Side-chain replacements in a nanobody directed at a cyanobacterial plasmid stabilization system protein

The target was a plasmid stabilization system protein from Cyanophyceae, or possibly one domain of it: MGTYSFSDAALADLETISVSLSEINPDLAIRFFEKVRDKCRQFAQFPNMGKNYSHIKTNLRGLIVENHIIFYFPRPDGIDIVRIINGYRDLESLNI

Its site was largely helical, with a small contribution from a strand. The starting binder was a nanobody (VHH): EVQLVESGGGLVQAGGSLRLSCVASGIDIIFDVLAWYRQPPGNERDWVATILLRITFYADSVKGRFTVSRDNAKNTLYLQMNSLEPEDTATYYCWDSDDKIWGQGTLVTVSS

Here is the predicted structure of the unmutated complex.
């Protein structure tokens, strides 16, 4: 069974998004968090399923939840999530 | 085996305080959406509070009086209940939405 981890930056990203959603409706924040967790569990079992973002950083991959990209590095036994970024931003300017 | 065990319930006078604990075993709860519910005698189970990471949400009836928190090192969810009222009398349950499991409940009785 694959495992996943969140970096401190990814946890902060997730908290920022969740706070913003909760200001609209607490259920939105809960649903978003649950979708992120479910996708991370899925991709931890198949770490190379995500889109290739090696042009941003070597070995970087991404998966999408709603309007956000979850950036991660694959491991043989899972994934390490490093950032969660709104997909409408300029991805080339991000510090990953 | 995955279990949630509540404790800390009891009889308390109106205006008093109690702290409930919910200890998880067989799972790590750090990334789980966790909640407290309560079931007043003869009534349906009502939502009280939810915590994900460090973000908390409360039912209007308890806002300002109750605080949900967790200690990841002890794998434990807490509910601090202040300014208790007789209408807070209920069996309190913890809920892990990720594993879809309930604890067995702890009874809180608030007398006038």
């Amino acid at each position: 069974m694959g495992t996943y981890s969140f970096s401190d930056a990814a946890l902060a990203d997730l908290e920022t998004i969740s706070v913003s959603l909760s200001e609209i409706n607490p259920d939105l924040a809960i649903r978003f968090f649950e979708k992120v967790r479910d996708k991370c569990r899925q991709f931890a079992q198949f770490p190379n399923m995500g889109k290739n973002y090696s042009h941003i950083k070597t070995n970087l991959r991404g998966l999408i939840v709603e309007n956000h990209i979850i950036f991660y590095f694959p491991r043989p036994d899972g994934i390490d999530i490093v950032r969660i970024i709104n997909g409408y931003r300029d991805l080339e300017s991000l510090n990953i | 085996e995955v279990q949630l065990v509540e404790s800390g319930g009891g009889l308390v006078q109106a205006g008093g305080s109690l702290r409930l604990s919910c200890v998880a075993s067989g799972i790590d709860i750090i990334f789980d959406v966790l909640a407290w519910y309560r079931q007043p005698p003869g009534n349906e189970r009502d939502w009280v509070a939810t915590i994900l990471l460090r973000i908390t949400f409360y039912a209007d009836s308890v806002k300002g009086r109750f605080t949900v928190s967790r200690d990841n090192a002890k794998n434990t969810l807490y509910l601090q209940m202040n300014s208790l009222e007789p209408e807070d009398t209920a069996t309190y349950y913890c809920w892990d939405s990720d594993d879809k499991i309930w604890g067995q409940g702890t009874l809180v009785t608030v007398s006038s």

Residues were numbered sequentially along each chain, not by an antibody scheme. Every structure, and every judgment of whether binding rose, fell or held, was computed rather than measured.

In the starting model, the binder's CDR1 loop touched target Phe6 and Phe33, CDR2 covered helical residues from target Leu11 to Phe33, and CDR3 reached target Arg37 and Arg41. Each design was made from, and compared with, the best so far, termed the reference.

1. The replacement p.Asp98Arg reversed the charge of a CDR3 aspartate that lay against target Arg37 and formed salt bridges with it and Arg41. The modelled interface improved, and this design became the reference. Arg98 still rested on target Arg37, close to the like charge of Arg41. Binder Asp32 gained a salt bridge to target Arg37, which may have compensated, while binder Ile55 lost contact with target Glu15.

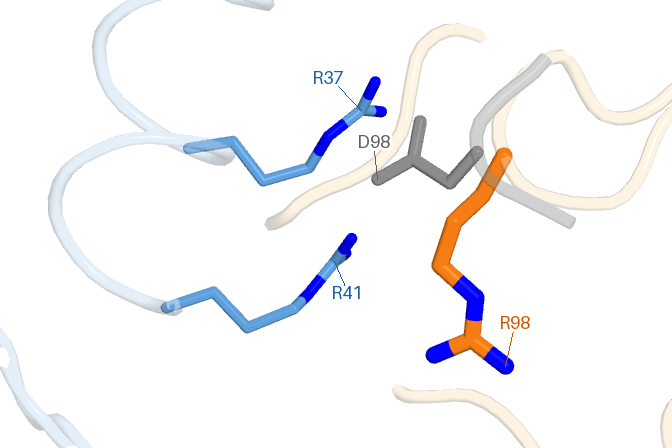
The replacement p.Asp98Arg beside target Arg37 and Arg41, with the old side chain gray, the new one orange and target residues blue. Throughout, dashed lines are the polar contacts of just the one model drawn; the text follows the consensus of the predictions, so the two can differ.

2. In CDR2, p.Ile55Arg replaced an isoleucine resting on target Ser18 and Val19. The modelled interface deteriorated severely, and the binder could not be placed reliably. A long, charged side chain probably suited the nonpolar valine poorly.

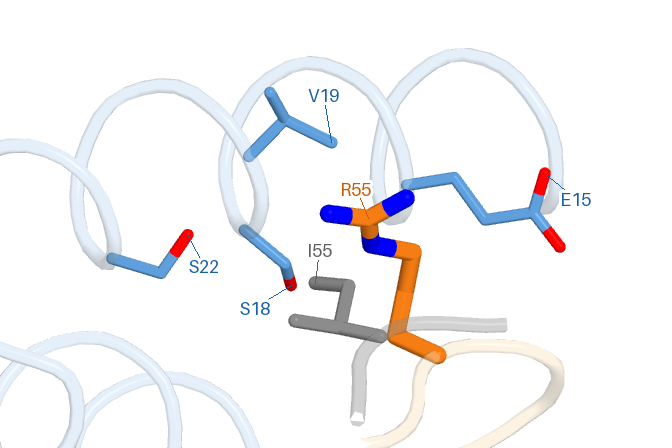
Position 55 in p.Ile55Arg, with target Glu15, Ser18, Val19 and Ser22.

3. The pair p.Asp32Arg/p.Arg54Ser altered binder residues that formed salt bridges with target Arg37 and Glu15, respectively. It was computed to be unfavorable and gave no dependable binding geometry. Lost charge complementarity was a plausible cause, although the replacements could not be judged separately.

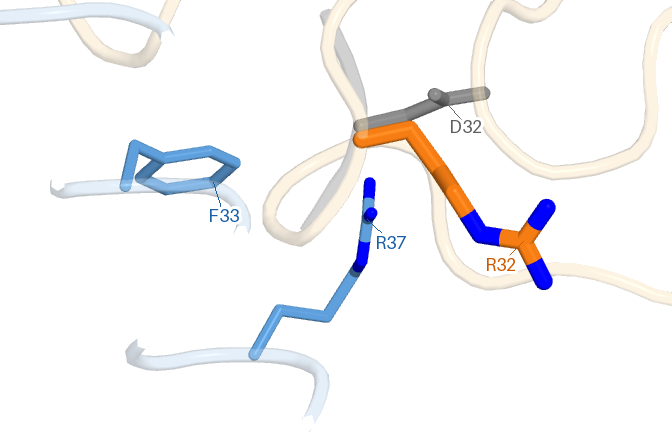
The replacement p.Asp32Arg beside target Phe33 and Arg37.

4. In CDR1, p.Phe31Leu/p.Asp32Glu changed the phenylalanine touching target Phe6 and the aspartate paired with target Arg37. The design was computed to be neutral and was not carried forward. Leu31 and Glu32 kept those respective contacts, presumably because hydrophobic character and negative charge were conserved.

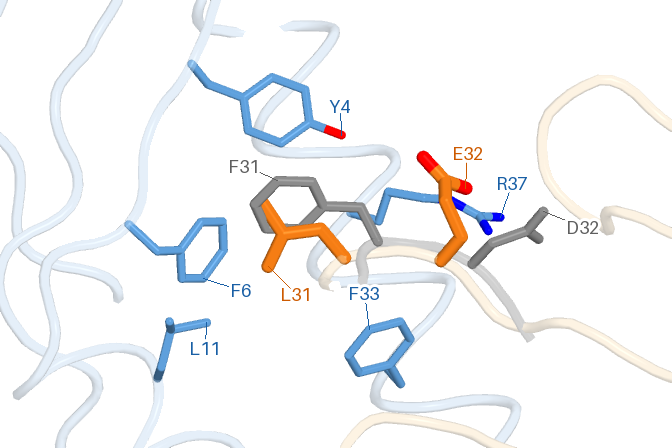
The pair p.Phe31Leu/p.Asp32Glu with target Tyr4, Phe6, Leu11, Phe33 and Arg37.

5. The design p.Leu52Ile/p.Leu53Asn altered adjacent CDR2 leucines, the first against target Ala29, Ile30 and Phe33, the second against target Leu14, Glu15 and Phe33. It was computed to be strongly unfavorable, and no credible complex emerged. Altered branching at position 52, polarity at 53, or both may have disrupted this hydrophobic cluster.

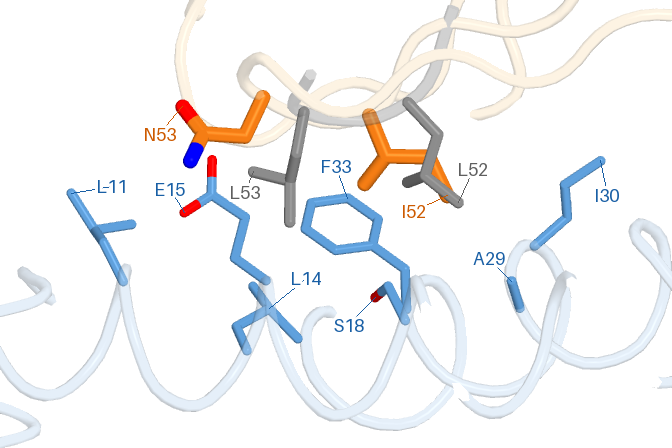
The pair p.Leu52Ile/p.Leu53Asn with target Leu11, Leu14, Glu15, Ser18, Ala29, Ile30 and Phe33.

6. With p.Phe57Ser/p.Ser97Arg, the binder exchanged a CDR2 ring lying on target Ser22, Pro26 and Ile30, and a CDR3 serine that grazed target Glu34 and Arg37. The modelled interface fared about the same, so the reference stood. Ser57 made no consistent contact, whereas Arg97 lay against target Ile30 and formed a salt bridge with Glu34. The binder's own Ile30 also reached target Leu11. A loss and a gain may have cancelled.

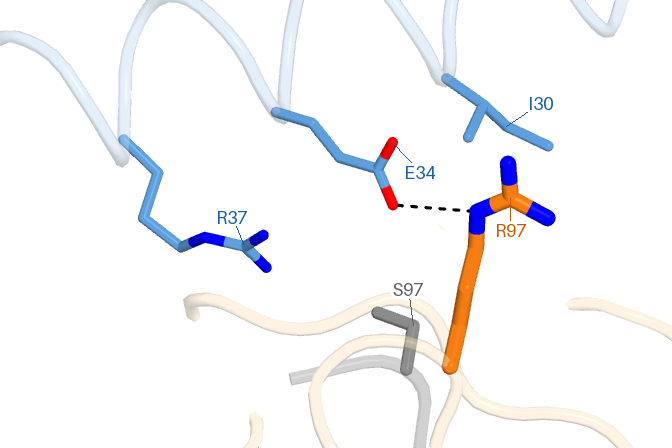
The replacement p.Ser97Arg beside target Ile30, Glu34 and Arg37.

7. The design p.Phe31Leu/p.Phe57Trp replaced the ring touching target Phe6 and the one covering target Ser22, Pro26 and Ile30. It was computed to be favorable, and both replacements were carried forward. The earlier contacts persisted, and Trp57 also reached target Ala29. The broader indole was a likely contributor, though it was not tested alone.

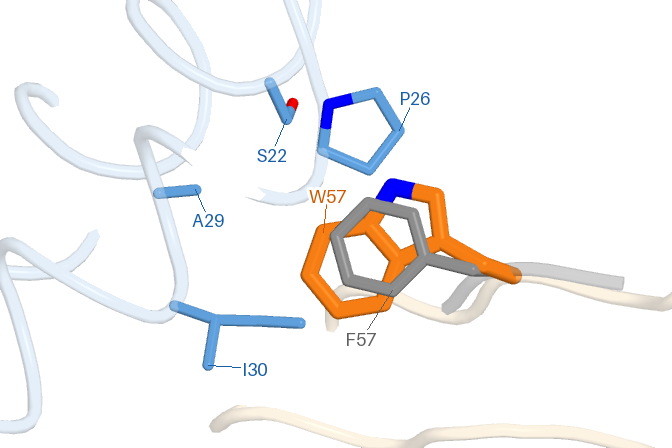
The replacement p.Phe57Trp beside target Ser22, Pro26, Ala29 and Ile30.

8. The replacement p.Ser97Glu put an acid in place of the serine that lightly touched target Glu34 and Arg37. The modelled interface deteriorated. Glu97 sat close to target Glu34, suggesting repulsion between the carboxylates.

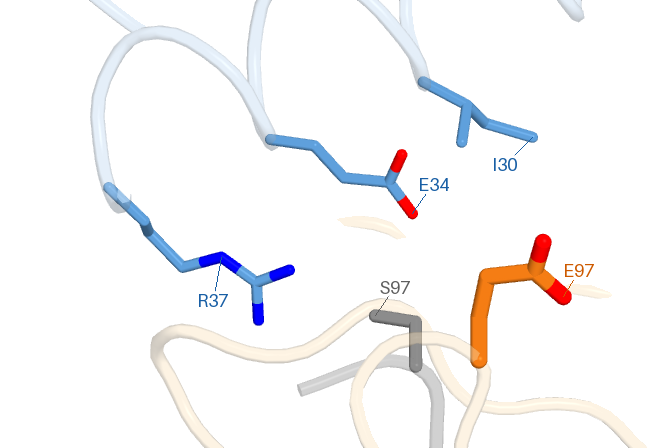
Position 97 in p.Ser97Glu, with target Ile30, Glu34 and Arg37.

9. The same serine, at the fringe of target Glu34 and Arg37, lost its hydroxyl in p.Ser97Ala. This was computed to be unfavorable. Ala97 only brushed target Glu34, and binder Leu52 gained contact with target Ala29. These small shifts did not clearly explain the result.

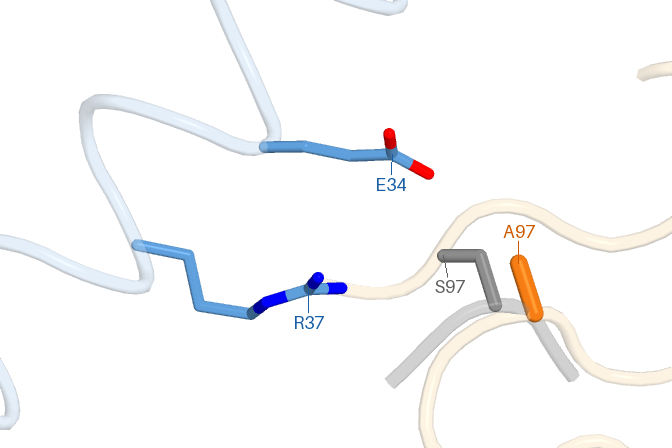
Position 97 in p.Ser97Ala, with target Glu34 and Arg37.

10. In p.Leu52Tyr/p.Arg54Lys, the affected residues were the leucine on target Ile30 and Phe33 and the arginine paired with target Glu15. The modelled interface deteriorated sharply, leaving the binder's placement uncertain. Since lysine retained the positive charge, crowding by tyrosine seemed the likelier cause, but this was not isolated.

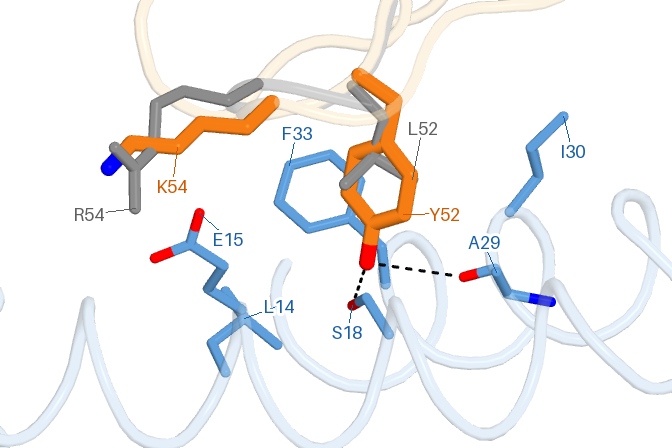
The pair p.Leu52Tyr/p.Arg54Lys with target Leu14, Glu15, Ser18, Ala29, Ile30 and Phe33.

11. The design p.Leu52Gly/p.Leu53Tyr replaced the leucines that together covered target Leu14, Glu15, Ile30 and Phe33. It was computed to be highly unfavorable, with no reliable bound arrangement. Glycine may have left a cavity and loosened the loop, while tyrosine may have been too bulky.

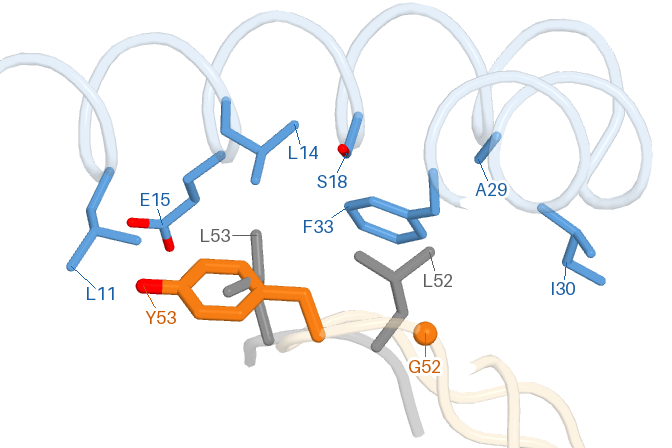
The pair p.Leu52Gly/p.Leu53Tyr with target Leu11, Leu14, Glu15, Ser18, Ala29, Ile30 and Phe33.

12. Introduced alone, p.Ser97Arg replaced the serine that skimmed target Glu34 and Arg37. The modelled interface improved, giving a new reference. Arg97 lay along target Ile30 and Glu34, forming a salt bridge with the latter, and binder Leu52 gained contact with target Ala29. Reach and positive charge probably explained why arginine outperformed glutamate and alanine. The result also suggested that losing the ring had been costly in design 6.

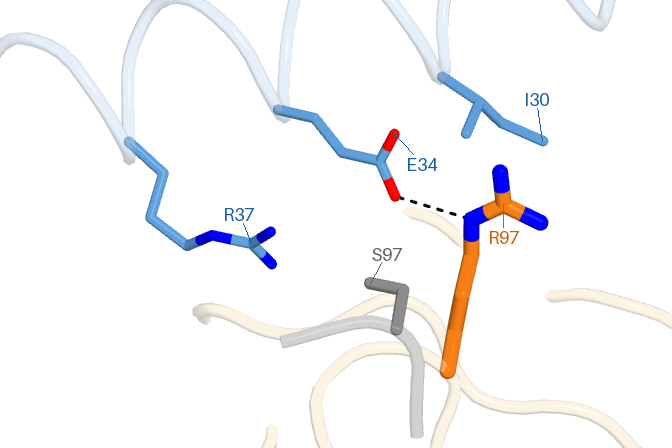
Position 97 in p.Ser97Arg, with target Ile30, Glu34 and Arg37.

13. The pair p.Asp32Glu/p.Arg54Asn changed an aspartate by then only marginally touching target Phe33 and Arg37, and the arginine salt-bridged to target Glu15. It was computed to be favorable and became the reference. Glu32 formed a salt bridge with target Arg37, perhaps through its greater length, while Asn54 rested against target Glu15 and hydrogen-bonded to it. Neither replacement could be credited alone.

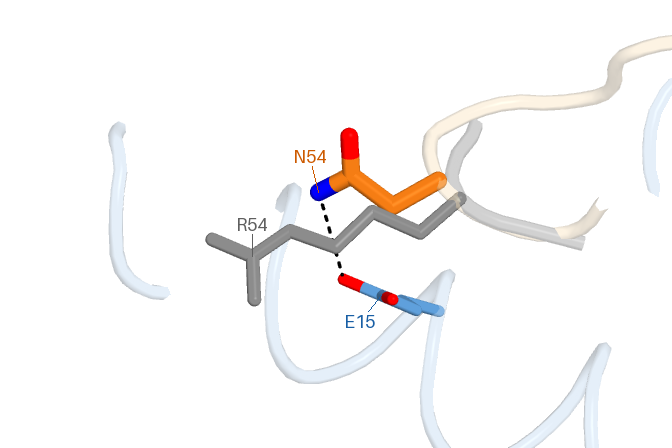
The replacement p.Arg54Asn beside target Glu15.

14. The replacement p.Ile55Met exchanged the branched residue on target Ser18 and Val19 for an unbranched one. The modelled interface deteriorated. Met55 touched the same residues, so the contacts offered no explanation, although the more compact isoleucine may have fitted better.

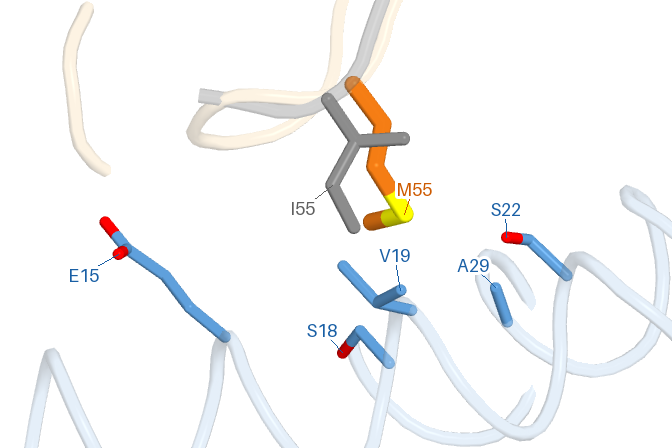
Position 55 in p.Ile55Met, with target Glu15, Ser18, Val19, Ser22 and Ala29.

15. The design p.Asn54Ser/p.Asp99Leu altered the asparagine hydrogen-bonded to target Glu15 and a CDR3 aspartate with no persistent target contact. It was computed to be neutral and was not retained. Ser54 kept the hydrogen bond, and Leu99 found no stable partner, which probably explained the indifference. Binder Leu31 gained contact with target Phe33, while binder Val33 lost contact with target Ile30.

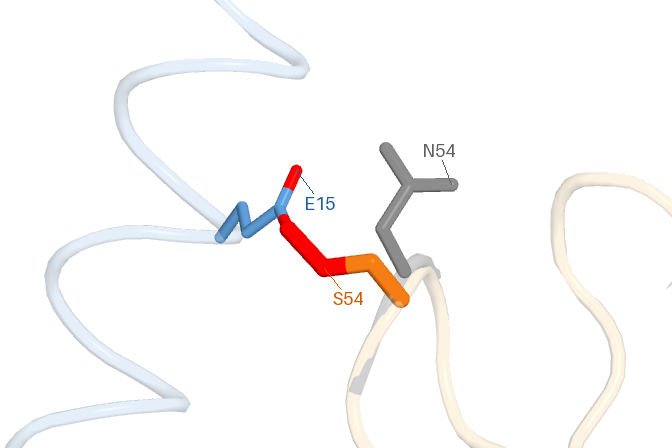
The replacement p.Asn54Ser beside target Glu15.

16. In p.Trp57Met, a flexible chain replaced the indole lying on target Ser22 and Pro26. This was computed to be strongly unfavorable. Met57 touched target Pro26 and Ile30, and binder Ile55 picked up target Ser22. Hydrophobicity alone appeared insufficient, consistent with the tendency of flat aromatic faces to stack well against proline.

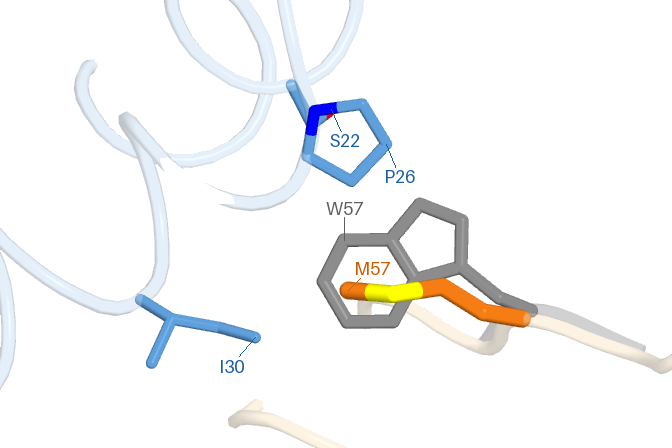
Position 57 in p.Trp57Met, with target Ser22, Pro26 and Ile30.

17. In CDR1, p.Val33Asn introduced an amide where valine had met target Ile30 and Phe33. The modelled interface deteriorated greatly. Asn33 retained only target Ile30. Binder Asn54 also lost its hydrogen bond to target Glu15, and binder Arg97 its packing against target Glu34. A polar group at the hydrophobic centre may have unsettled the wider interface.

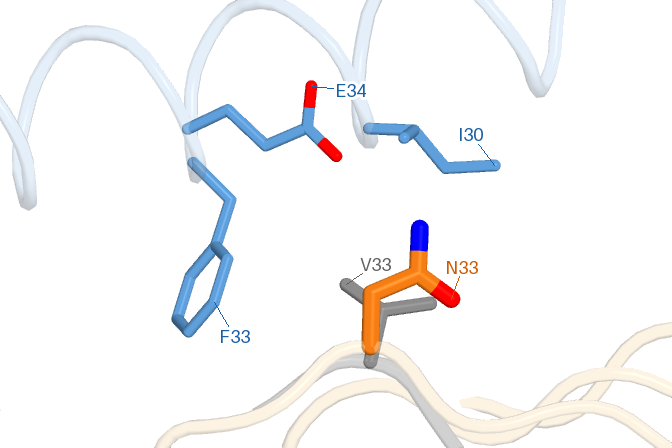
The replacement p.Val33Asn beside target Ile30, Phe33 and Glu34.

18. The pair p.Val33Phe/p.Leu53Arg enlarged the valine on target Ile30 and Phe33 and the leucine on target Leu14, Glu15 and Phe33. It was computed to be highly unfavorable and yielded no trustworthy complex. Excess bulk, buried charge or both probably interfered with the fit around target Phe33.

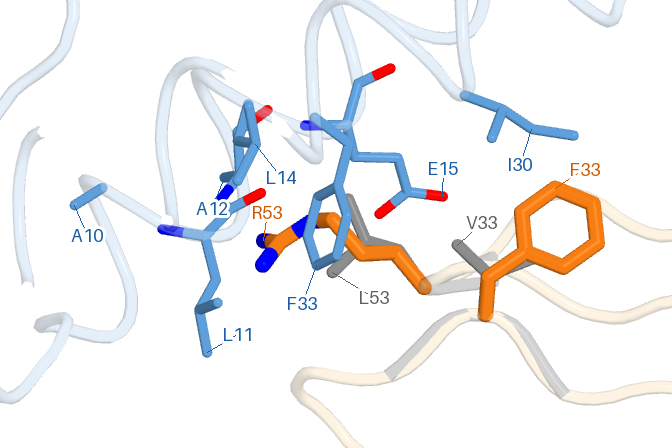
The variant p.Val33Phe/p.Leu53Arg laid onto the earlier design's pose, with target Ala10, Leu11, Ala12, Leu14, Glu15, Ile30 and Phe33.

19. On its own, p.Asn54Ser shortened the residue that lay against target Glu15 and hydrogen-bonded to it. The modelled interface held about level, and the reference was kept. Ser54 lost the packing but preserved the hydrogen bond, which apparently sufficed. Contact with target Ser22 passed from binder Trp57 to binder Ile55.

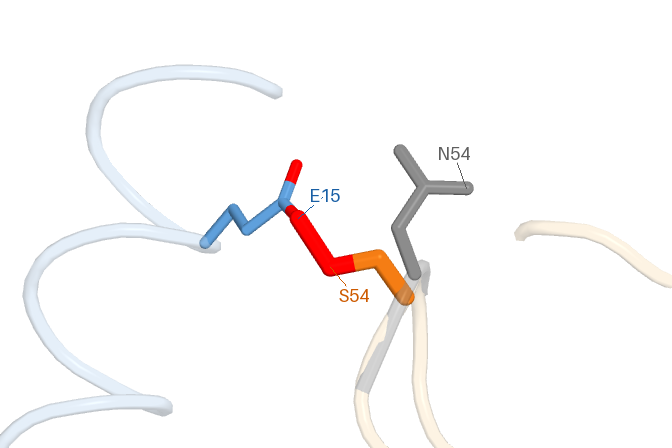
Position 54 in p.Asn54Ser, with target Glu15.

The best overall was design 13, which carried p.Phe31Leu/p.Asp32Glu/p.Arg54Asn/p.Phe57Trp/p.Ser97Arg/p.Asp98Arg relative to the start: EVQLVESGGGLVQAGGSLRLSCVASGIDIILEVLAWYRQPPGNERDWVATILLNITWYADSVKGRFTVSRDNAKNTLYLQMNSLEPEDTATYYCWDRRDKIWGQGTLVTVSS

It was computed to be far more favorable than the starting nanobody, although its interface was predicted with only moderate confidence.

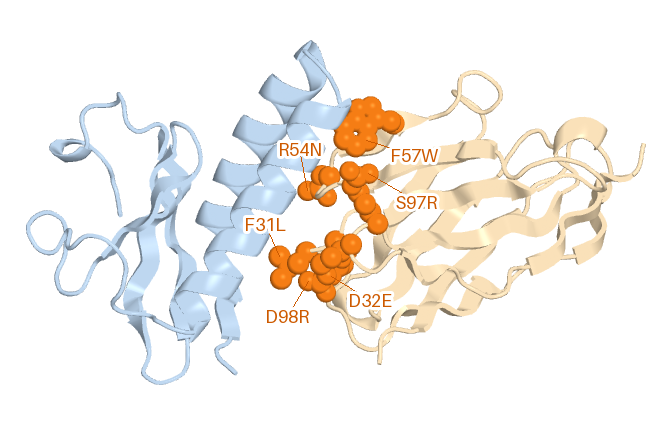
The whole final complex, with the target pale blue, the binder pale orange and side chains differing from the start as orange spheres.

Taken together, the predictions favored a centre of medium-sized aliphatic residues, with binder Val33, Leu52 and Leu53 around target Phe33, and binder Ile55 on target Ser18 and Val19. Beside this, they favored an aromatic ring at binder position 57, over target Pro26, while position 31 accepted leucine or phenylalanine against target Phe6. Among the polar contacts, they favored arginine at 97 facing target Glu34 and were consistent with an acid at 32 facing target Arg37. Asparagine and serine served similarly at 54 as hydrogen-bond partners for target Glu15. Arginine was preferred to aspartate at 98 despite the neighbouring target arginines, so simple charge matching was an incomplete guide. The predictions argued against a polar residue at binder position 33, methionine or arginine at 55, loss of the ring at 57, and glutamate or alanine at 97. They also favored leaving binder Leu52 and Leu53 intact, since every design that altered either deteriorated severely, although neither was ever replaced alone.